# Substitutions in a minibinder against a Bacteroides SH3 beta-barrel protein

The target is an SH3 beta-barrel fold-containing protein from Bacteroides, possibly represented here by a single domain.

Target sequence: MKKNFRHDVMSLAHRIFSLAQMSWSIALKKAWLIVKLITKMHKGVASFQYQKTDGSIRSAQGTLLKSITDLLVNGNGKSNDKTVAYFDIEKQAFRCFKIENILTIA

Its site is helical, comprising F5, R6, H7, V9, M10, S11, H14, F17, W24, S25, L28, K29 and W32. The binder had 72 residues and initially lacked a reliable modelled position on the target.

Starting binder: DEFDFFLDVLDVLDDEEGEEYQQYNRDYLMADRRGDDRLSDYYWEKIMRLMKRAAKRYEKEEKKKKKKKKKQ

The two are predicted to dock like this:
Amino acid sequence: MKKNFRHDVMSLAHRIFSLAQMSWSIALKKAWLIVKLITKMHKGVASFQYQKTDGSIRSAQGTLLKSITDLLVNGNGKSNDKTVAYFDIEKQAFRCFKIENILTIA
Amino acid sequence: DEFDFFLDVLDVLDDEEGEEYQQYNRDYLMADRRGDDRLSDYYWEKIMRLMKRAAKRYEKEEKKKKKKKKKQ
């Protein structure tokens, strides 16, 4: 396993664990899903589900392809330590979700 | 994938294995944060050896369960 991948997953798991009450095993699984999802989105369109802040579940198709992200010069669509940003294919806009709210990827 | 293996085994650790994992994990994260690659790789190797040991224990226990069911 590459050191950067290992670092990213373990660091993100610690962050999820500190932000939300869940077991370390669950936090690790969510961290792994996030890193895998971001990797897929840089290569193309990924399908995934997450829980929105209102408790409902969003089934999304999203991408972070550089050709699309380069079209946004004002900084929209940037992720931070607590969220993942993605370009939503259906909504035709950047959206984000909290890292602890990831559920599945396809 | 090596990480999928790690995650699967983490779910089946017994209490003693879990305590040992937490000790190595704390040391790994501290070393990694400081950029001490030699030390972080050392503790990662400790974690992965622990996971391999736990997987062997779990597989042995599952084989015993299958033998008991076949004898019934």
């Amino acid at each position: 396993m590459k050191k950067n991948f290992r670092h990213d997953v373990m660091s993100l798991a610690h962050r999820i664990f500190s932000l939300a009450q869940m077991s370390w095993s669950i936090a690790l699984k969510k961290a792994w899903l996030i890193v895998k999802l971001i990797t897929k989105m840089h290569k193309g369109v990924a399908s995934f589900q997450y829980q929105k802040t209102d408790g409902s579940i969003r089934s999304a198709q999203g991408t972070l392809l550089k050709s699309i992200t380069d079209l946004l010069v004002n900084g929209n669509g940037k992720s931070n330590d607590k969220t993942v940003a993605y370009f939503d294919i259906e909504k035709q806009a950047f959206r984000c979700f909290k890292i602890e709210n990831i559920l599945t990827i396809a | 994938d090596e990480f999928d293996f790690f995650l699967d085994v983490l779910d089946v650790l017994d209490d003693e294995e879990g305590e040992e994992y937490q000790q190595y994990n704390r040391d790994y994260l501290m070393a990694d944060r400081r950029g001490d690659d030699r030390l972080s790789d050392y503790y990662w190797e400790k974690i992965m050896r622990l996971m391999k040991r736990a997987a062997k224990r779990y597989e042995k226990e599952e084989k015993k369960k299958k033998k008991k069911k076949k004898k019934q």

All structures and changes in binding were predicted by computation, without experimental confirmation. Each mutant was built from, and compared with, the best design so far, called the reference. All substitutions were in the binder.

## E2R and F3L

Combining E2R and F3L weakened the modelled interaction. These substitutions reversed a charge and removed an aromatic ring in the first helix, but neither design docked reliably, so contacts could not explain the loss.

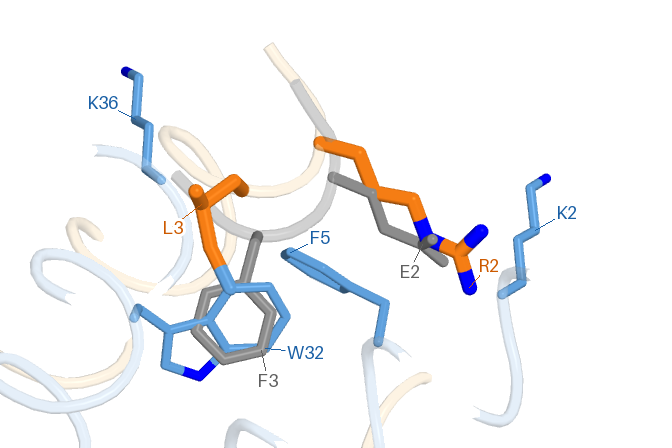
E2R and F3L near target F5, W32 and K36, with the old binder overlaid on the new pose (old side chains gray, new ones orange, target residues blue). Only one of the repeated predictions is pictured each time, with dashes for its possible hydrogen bonds; the discussion ignores those that don't recur across predictions.

## D32S and D41E

With D32S and D41E, predicted binding stayed about the same. The second helix lost a carboxylate and the third received a longer one, leaving the binder's position unresolved.

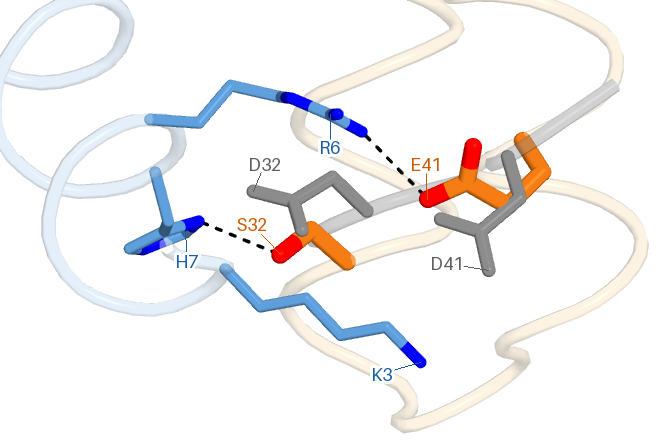
D32S and D41E with target K3, R6 and H7.

## Y21V and Y28N

The Y21V/Y28N mutant was less likely to bind, by the model. Removing two rings from the second helix may have cost useful surface, though no dependable structure showed this.

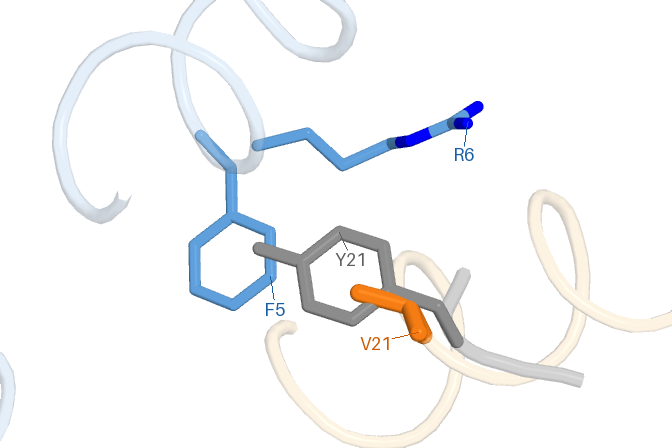
Y21V with target F5 and R6, the old binder superimposed on the new pose.

## D11N and D41R

D11N and D41R together were predicted to destabilize the complex. They neutralized an acid in the first helix and reversed a charge in the third. Docking stayed uncertain, obscuring the cause.

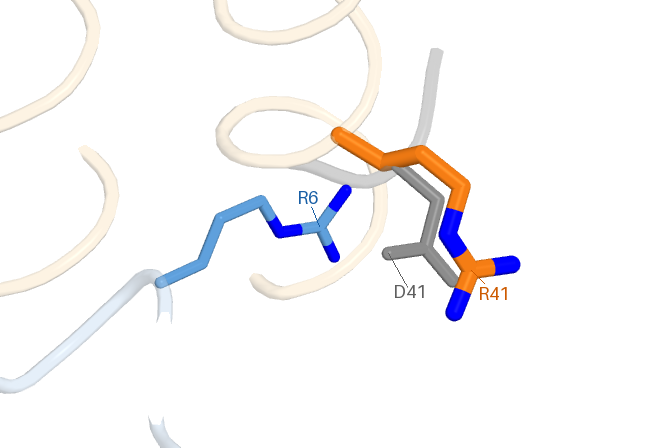
D41R with target R6.

## L7F

L7F made the modelled interaction weaker. An aromatic ring may suit this first-helix position less well than an aliphatic chain, but there were no trustworthy contacts to compare.

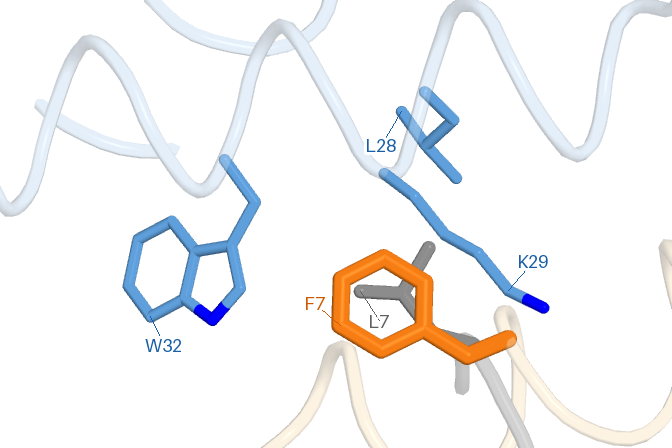
L7F with target L28, K29 and W32.

## F3H

F3H lowered the predicted likelihood of binding. Docking remained unresolved, but both mutants lacking F3 had now fared worse, suggesting a preference for a large hydrophobic ring. The starting design remained the reference.

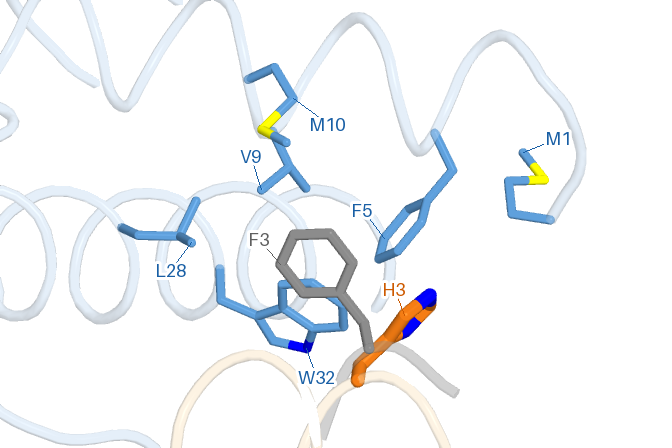
F3H with target F5, V9, M10, L28 and W32.

## E2R and F6M

Pairing E2R with F6M greatly strengthened the modelled interaction, and this mutant became the reference. The binder now adopted a defined position, with its second helix against target M10, H14 and W24.

Neither new first-helix residue touched the target consistently, so direct contacts did not explain the gain. Flexible methionine may have fitted more easily than phenylalanine. E2R had also appeared in a weaker mutant, but neither substitution was tested alone.

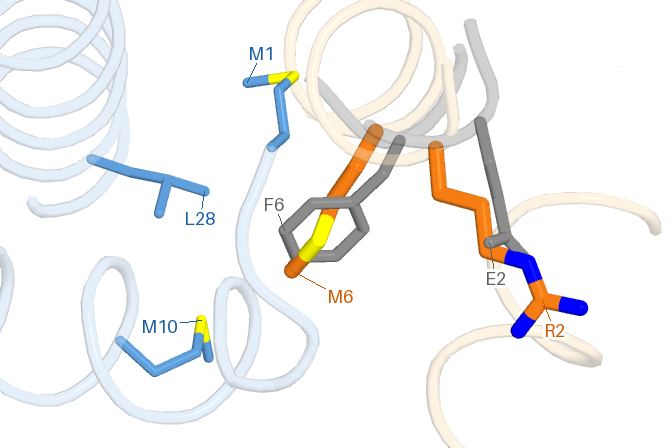
E2R and F6M with target M1, M10 and L28.

## D4Q and L29E

D4Q with L29E was predicted to destabilize the complex severely, and the defined docking was lost. Binder D4 had only grazed target K36, whereas L29, in the second helix, had rested against target M10 and H14. A charge on that largely nonpolar contact was a plausible cause, although D4Q may have contributed.

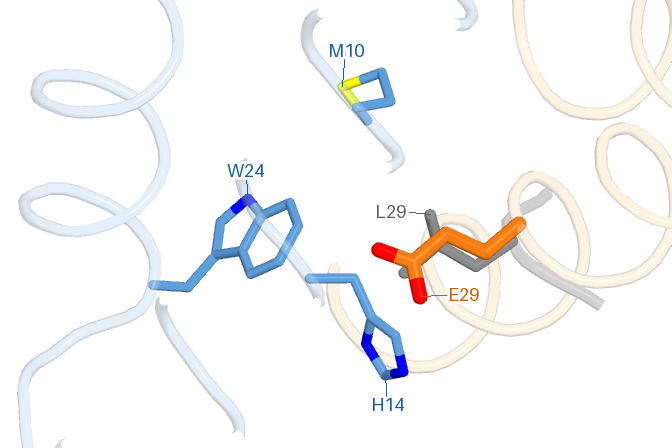
L29E overlaid on the earlier design's pose, with target M10, H14 and W24.

## M6Y and S40Y

The M6Y/S40Y mutant was much less likely to bind, by the model, and could not be placed reliably. Neither original residue, in the first and third helices respectively, had made a persistent target contact. Either added ring might have crowded the interface.

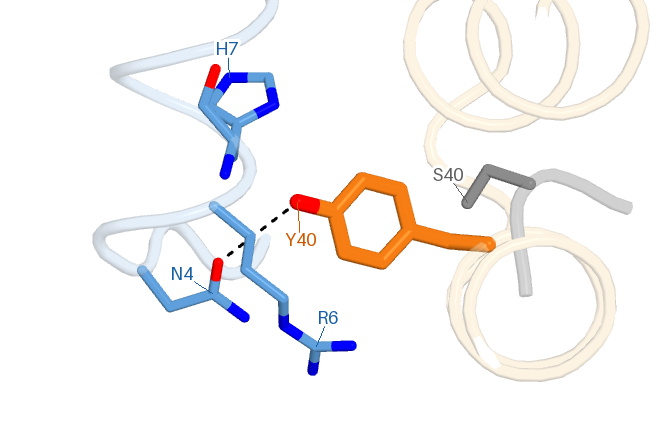
S40Y with target N4, R6 and H7.

## Y21L and L29Q

The modelled interaction became far weaker with Y21L and L29Q. Binder Y21 had lain against target W24, and L29 against target M10 and H14; the mutant had no settled position. Both polar replacements for L29 had thus accompanied large losses, consistent with a need for hydrophobicity, though each came with another substitution.

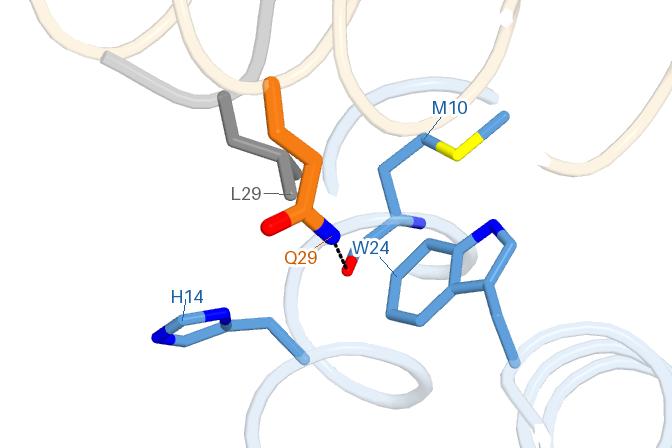
L29Q with target M10, H14 and W24.

## N25H

N25H was predicted to destabilize the complex substantially. Like the asparagine it replaced in the second helix, histidine contacted target M10 and W24, and it added a hydrogen bond to the M10 backbone. The contacts therefore did not explain the loss, though the larger ring may have fitted poorly.

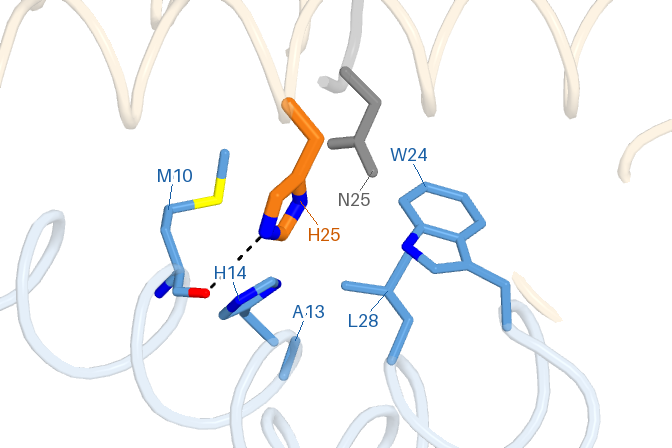
N25H with target M10, A13, H14, W24 and L28.

## D1F and N25F

Introducing D1F and N25F sharply weakened the modelled interaction and left docking uncertain. Binder D1, in the terminal loop, had lacked a consistent partner, while N25 had met target M10 and W24. A second ring at position 25 again suggested limited room, although D1F complicated the comparison.

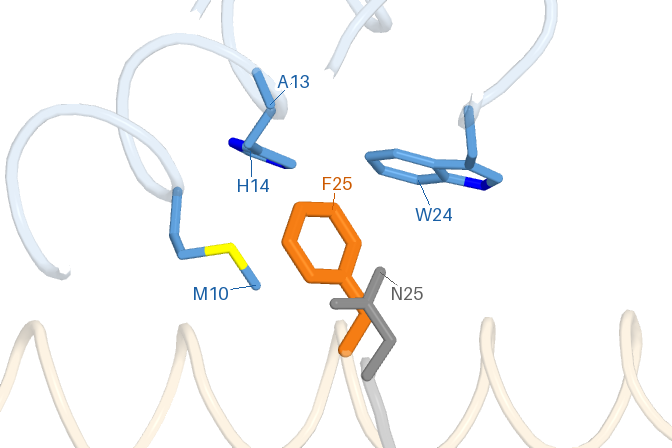
N25F with target M10, A13, H14 and W24.

## R2L and L7I

R2L and L7I were predicted to stabilize the complex, and both were carried forward. Position 2 had no lasting target contact before or after. Binder L7 had leaned on target W32, whereas I7 lay against target L28 and K29 and made a backbone hydrogen bond with target S25. Binder L10 also gained contact with target W24.

Isoleucine branches closer to the backbone than leucine and may have reseated the first helix, but its effect was not separated from that of R2L.

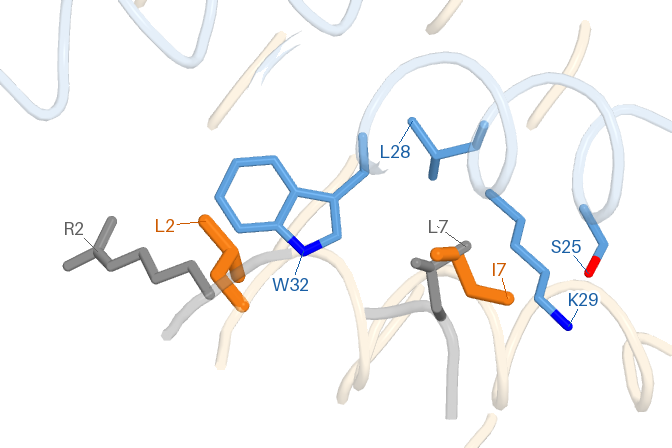
R2L and L7I with target S25, L28, K29 and W32.

## G18V

With G18V the modelled interaction grew stronger, giving a new reference. Glycine had made no regular target contact, and valine only brushed target W24. Elsewhere, binder Q22 gained a hydrogen bond and packing with target W24, and binder M6 reached target M10, while binder D11 lost its hydrogen bond to target S25. Replacing flexible glycine may have steadied the second helix and positioned its other side chains.

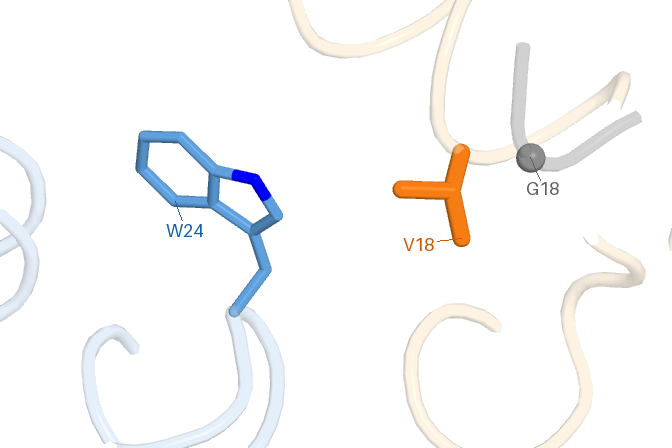
G18V with target W24.

## V18Y and D32F

The V18Y/D32F mutant was far less likely to bind, by the model. Binder Y18 met target W24 more fully than valine had, but binder Q22 lost its hydrogen bond to that residue. Binder F32 still touched target H7, without aspartate's hydrogen bond. New bonds from binder Y28 to target H7 and binder D11 to target S25 evidently did not compensate.

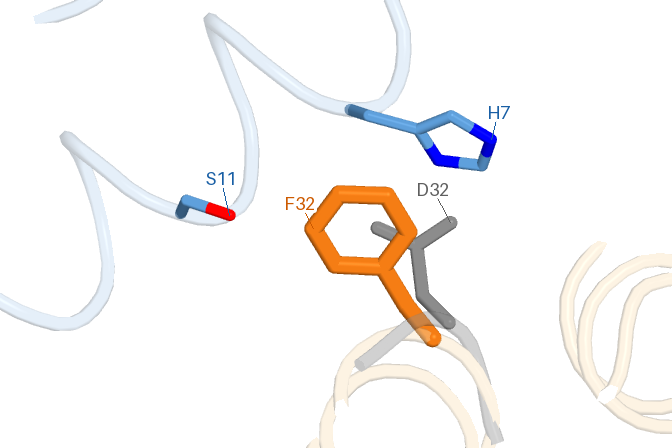
D32F with target H7 and S11.

## V18W and D32Y

V18W plus D32Y was predicted to destabilize the complex greatly. Binder V18 had skimmed target W24 and D32 had hydrogen-bonded to target H7, but the mutant no longer docked reliably. Rings at these second-helix positions were perhaps too bulky, although the pairs could not show which position mattered.

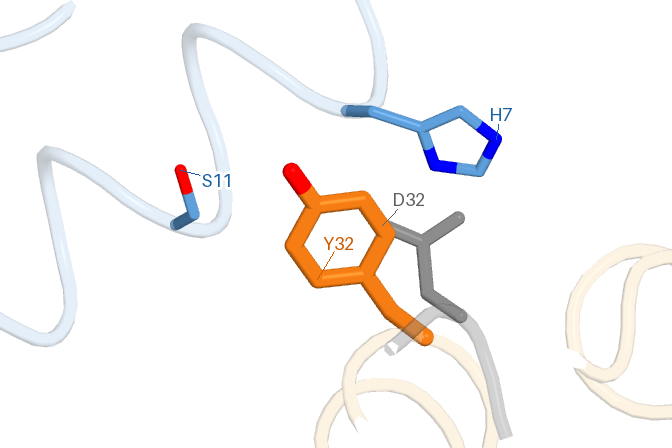
D32Y with target H7 and S11.

## L10V

Shortening a first-helix side chain with L10V weakened the modelled interaction. Valine retained leucine's contacts with target W24, S25 and L28. However, binder M6 lost target L28, and binder Y28 lost target M10 and its hydrogen bond to target R6. Despite gains elsewhere, including binder I7 against target W32, the shorter chain may have let the helices shift unfavorably.

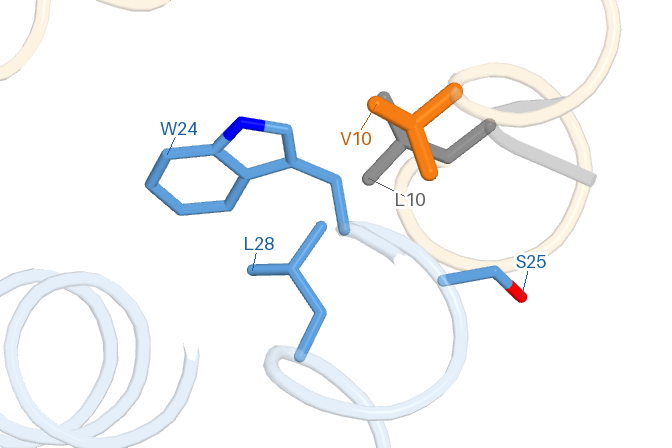
L10V with target W24, S25 and L28.

## Y21H

Y21H made binding much less likely in the model. Tyrosine's packing against target W24 gave way to a hydrogen bond. Binder L10 also lost target W24, M6 lost target M10, and I7 lost its backbone bond with target S25. New contacts, including a salt bridge from binder D4 to target K36, did not make up the difference. Together with the earlier valine and leucine mutants, this suggested that position 21 favored a broad aromatic face.

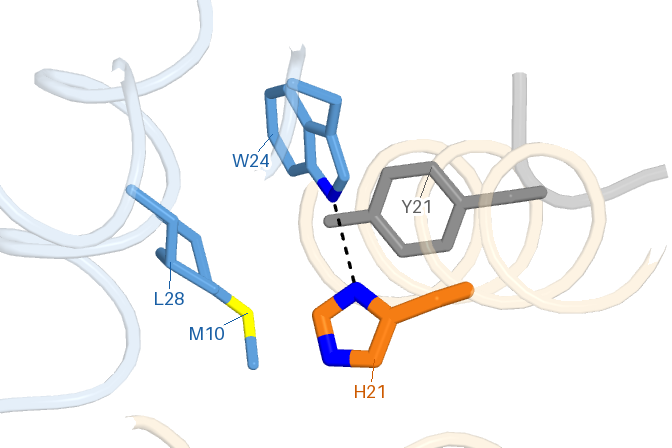
Y21H with target M10, W24 and L28.

## L10F and D11Y

L10F with D11Y left the modelled interaction far weaker. Binder F10 kept leucine's contacts with target W24, S25 and L28. Binder Y11 pressed against and hydrogen-bonded to target S25, which aspartate had scarcely reached, and the second helix gained contacts too. These changes did not account for the loss, though adjacent rings may have strained the fit.

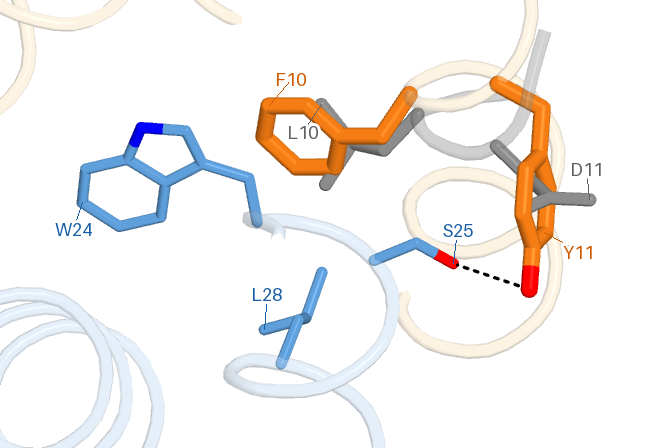
L10F and D11Y with target W24, S25 and L28.

## The final design

The best design was the reference obtained with G18V. It differed from the start by E2L, F6M, L7I and G18V, had a well-defined modelled interface, and was predicted to bind far more strongly.

Final binder: DLFDFMIDVLDVLDDEEVEEYQQYNRDYLMADRRGDDRLSDYYWEKIMRLMKRAAKRYEKEEKKKKKKKKKQ

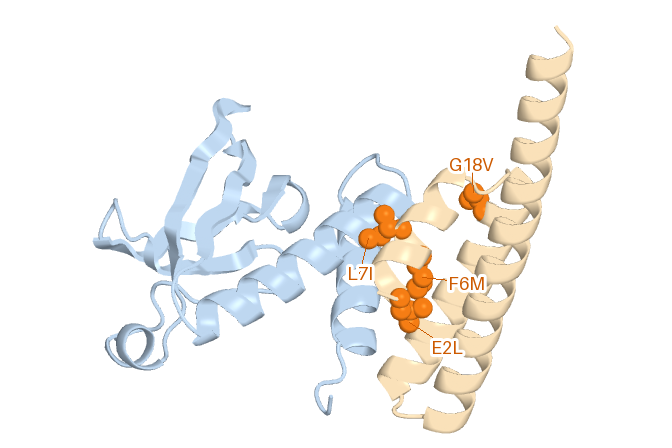
The final complex, with the target pale blue, the binder pale orange and side chains that differ from the start as orange spheres.

## What the target wants from a binder

The predictions favored hydrophobic side chains of particular sizes along the binder's first helix. Aromatic F3 covered target F5, V9 and W32; flexible M6 met target M10 and L28; branched I7 met target L28 and K29; and L10 spanned target W24, S25 and L28.

In the second helix, they favored aromatic Y21, polar Q22 and compact N25 around target W24, with valine rather than glycine at position 18. Binder Y28 covered target R6 and M10, hydrophobic L29 met target M10, S11 and H14, and D32 hydrogen-bonded to target H7. The third helix engaged target R6 through a hydrogen bond from S40, a salt bridge from D41 and packing from W44, which also reached target M10. Several of these residues were never varied alone, or at all.

The predictions argued most directly against histidine at binder positions 3, 21 and 25, phenylalanine at 7 and valine at 10. Paired substitutions also cautioned against polar residues at 29 and added rings at 6, 10, 11, 18, 32 and 40. Extra hydrogen bonds repeatedly accompanied weaker modelled binding, so side-chain fit appeared to be the better guide.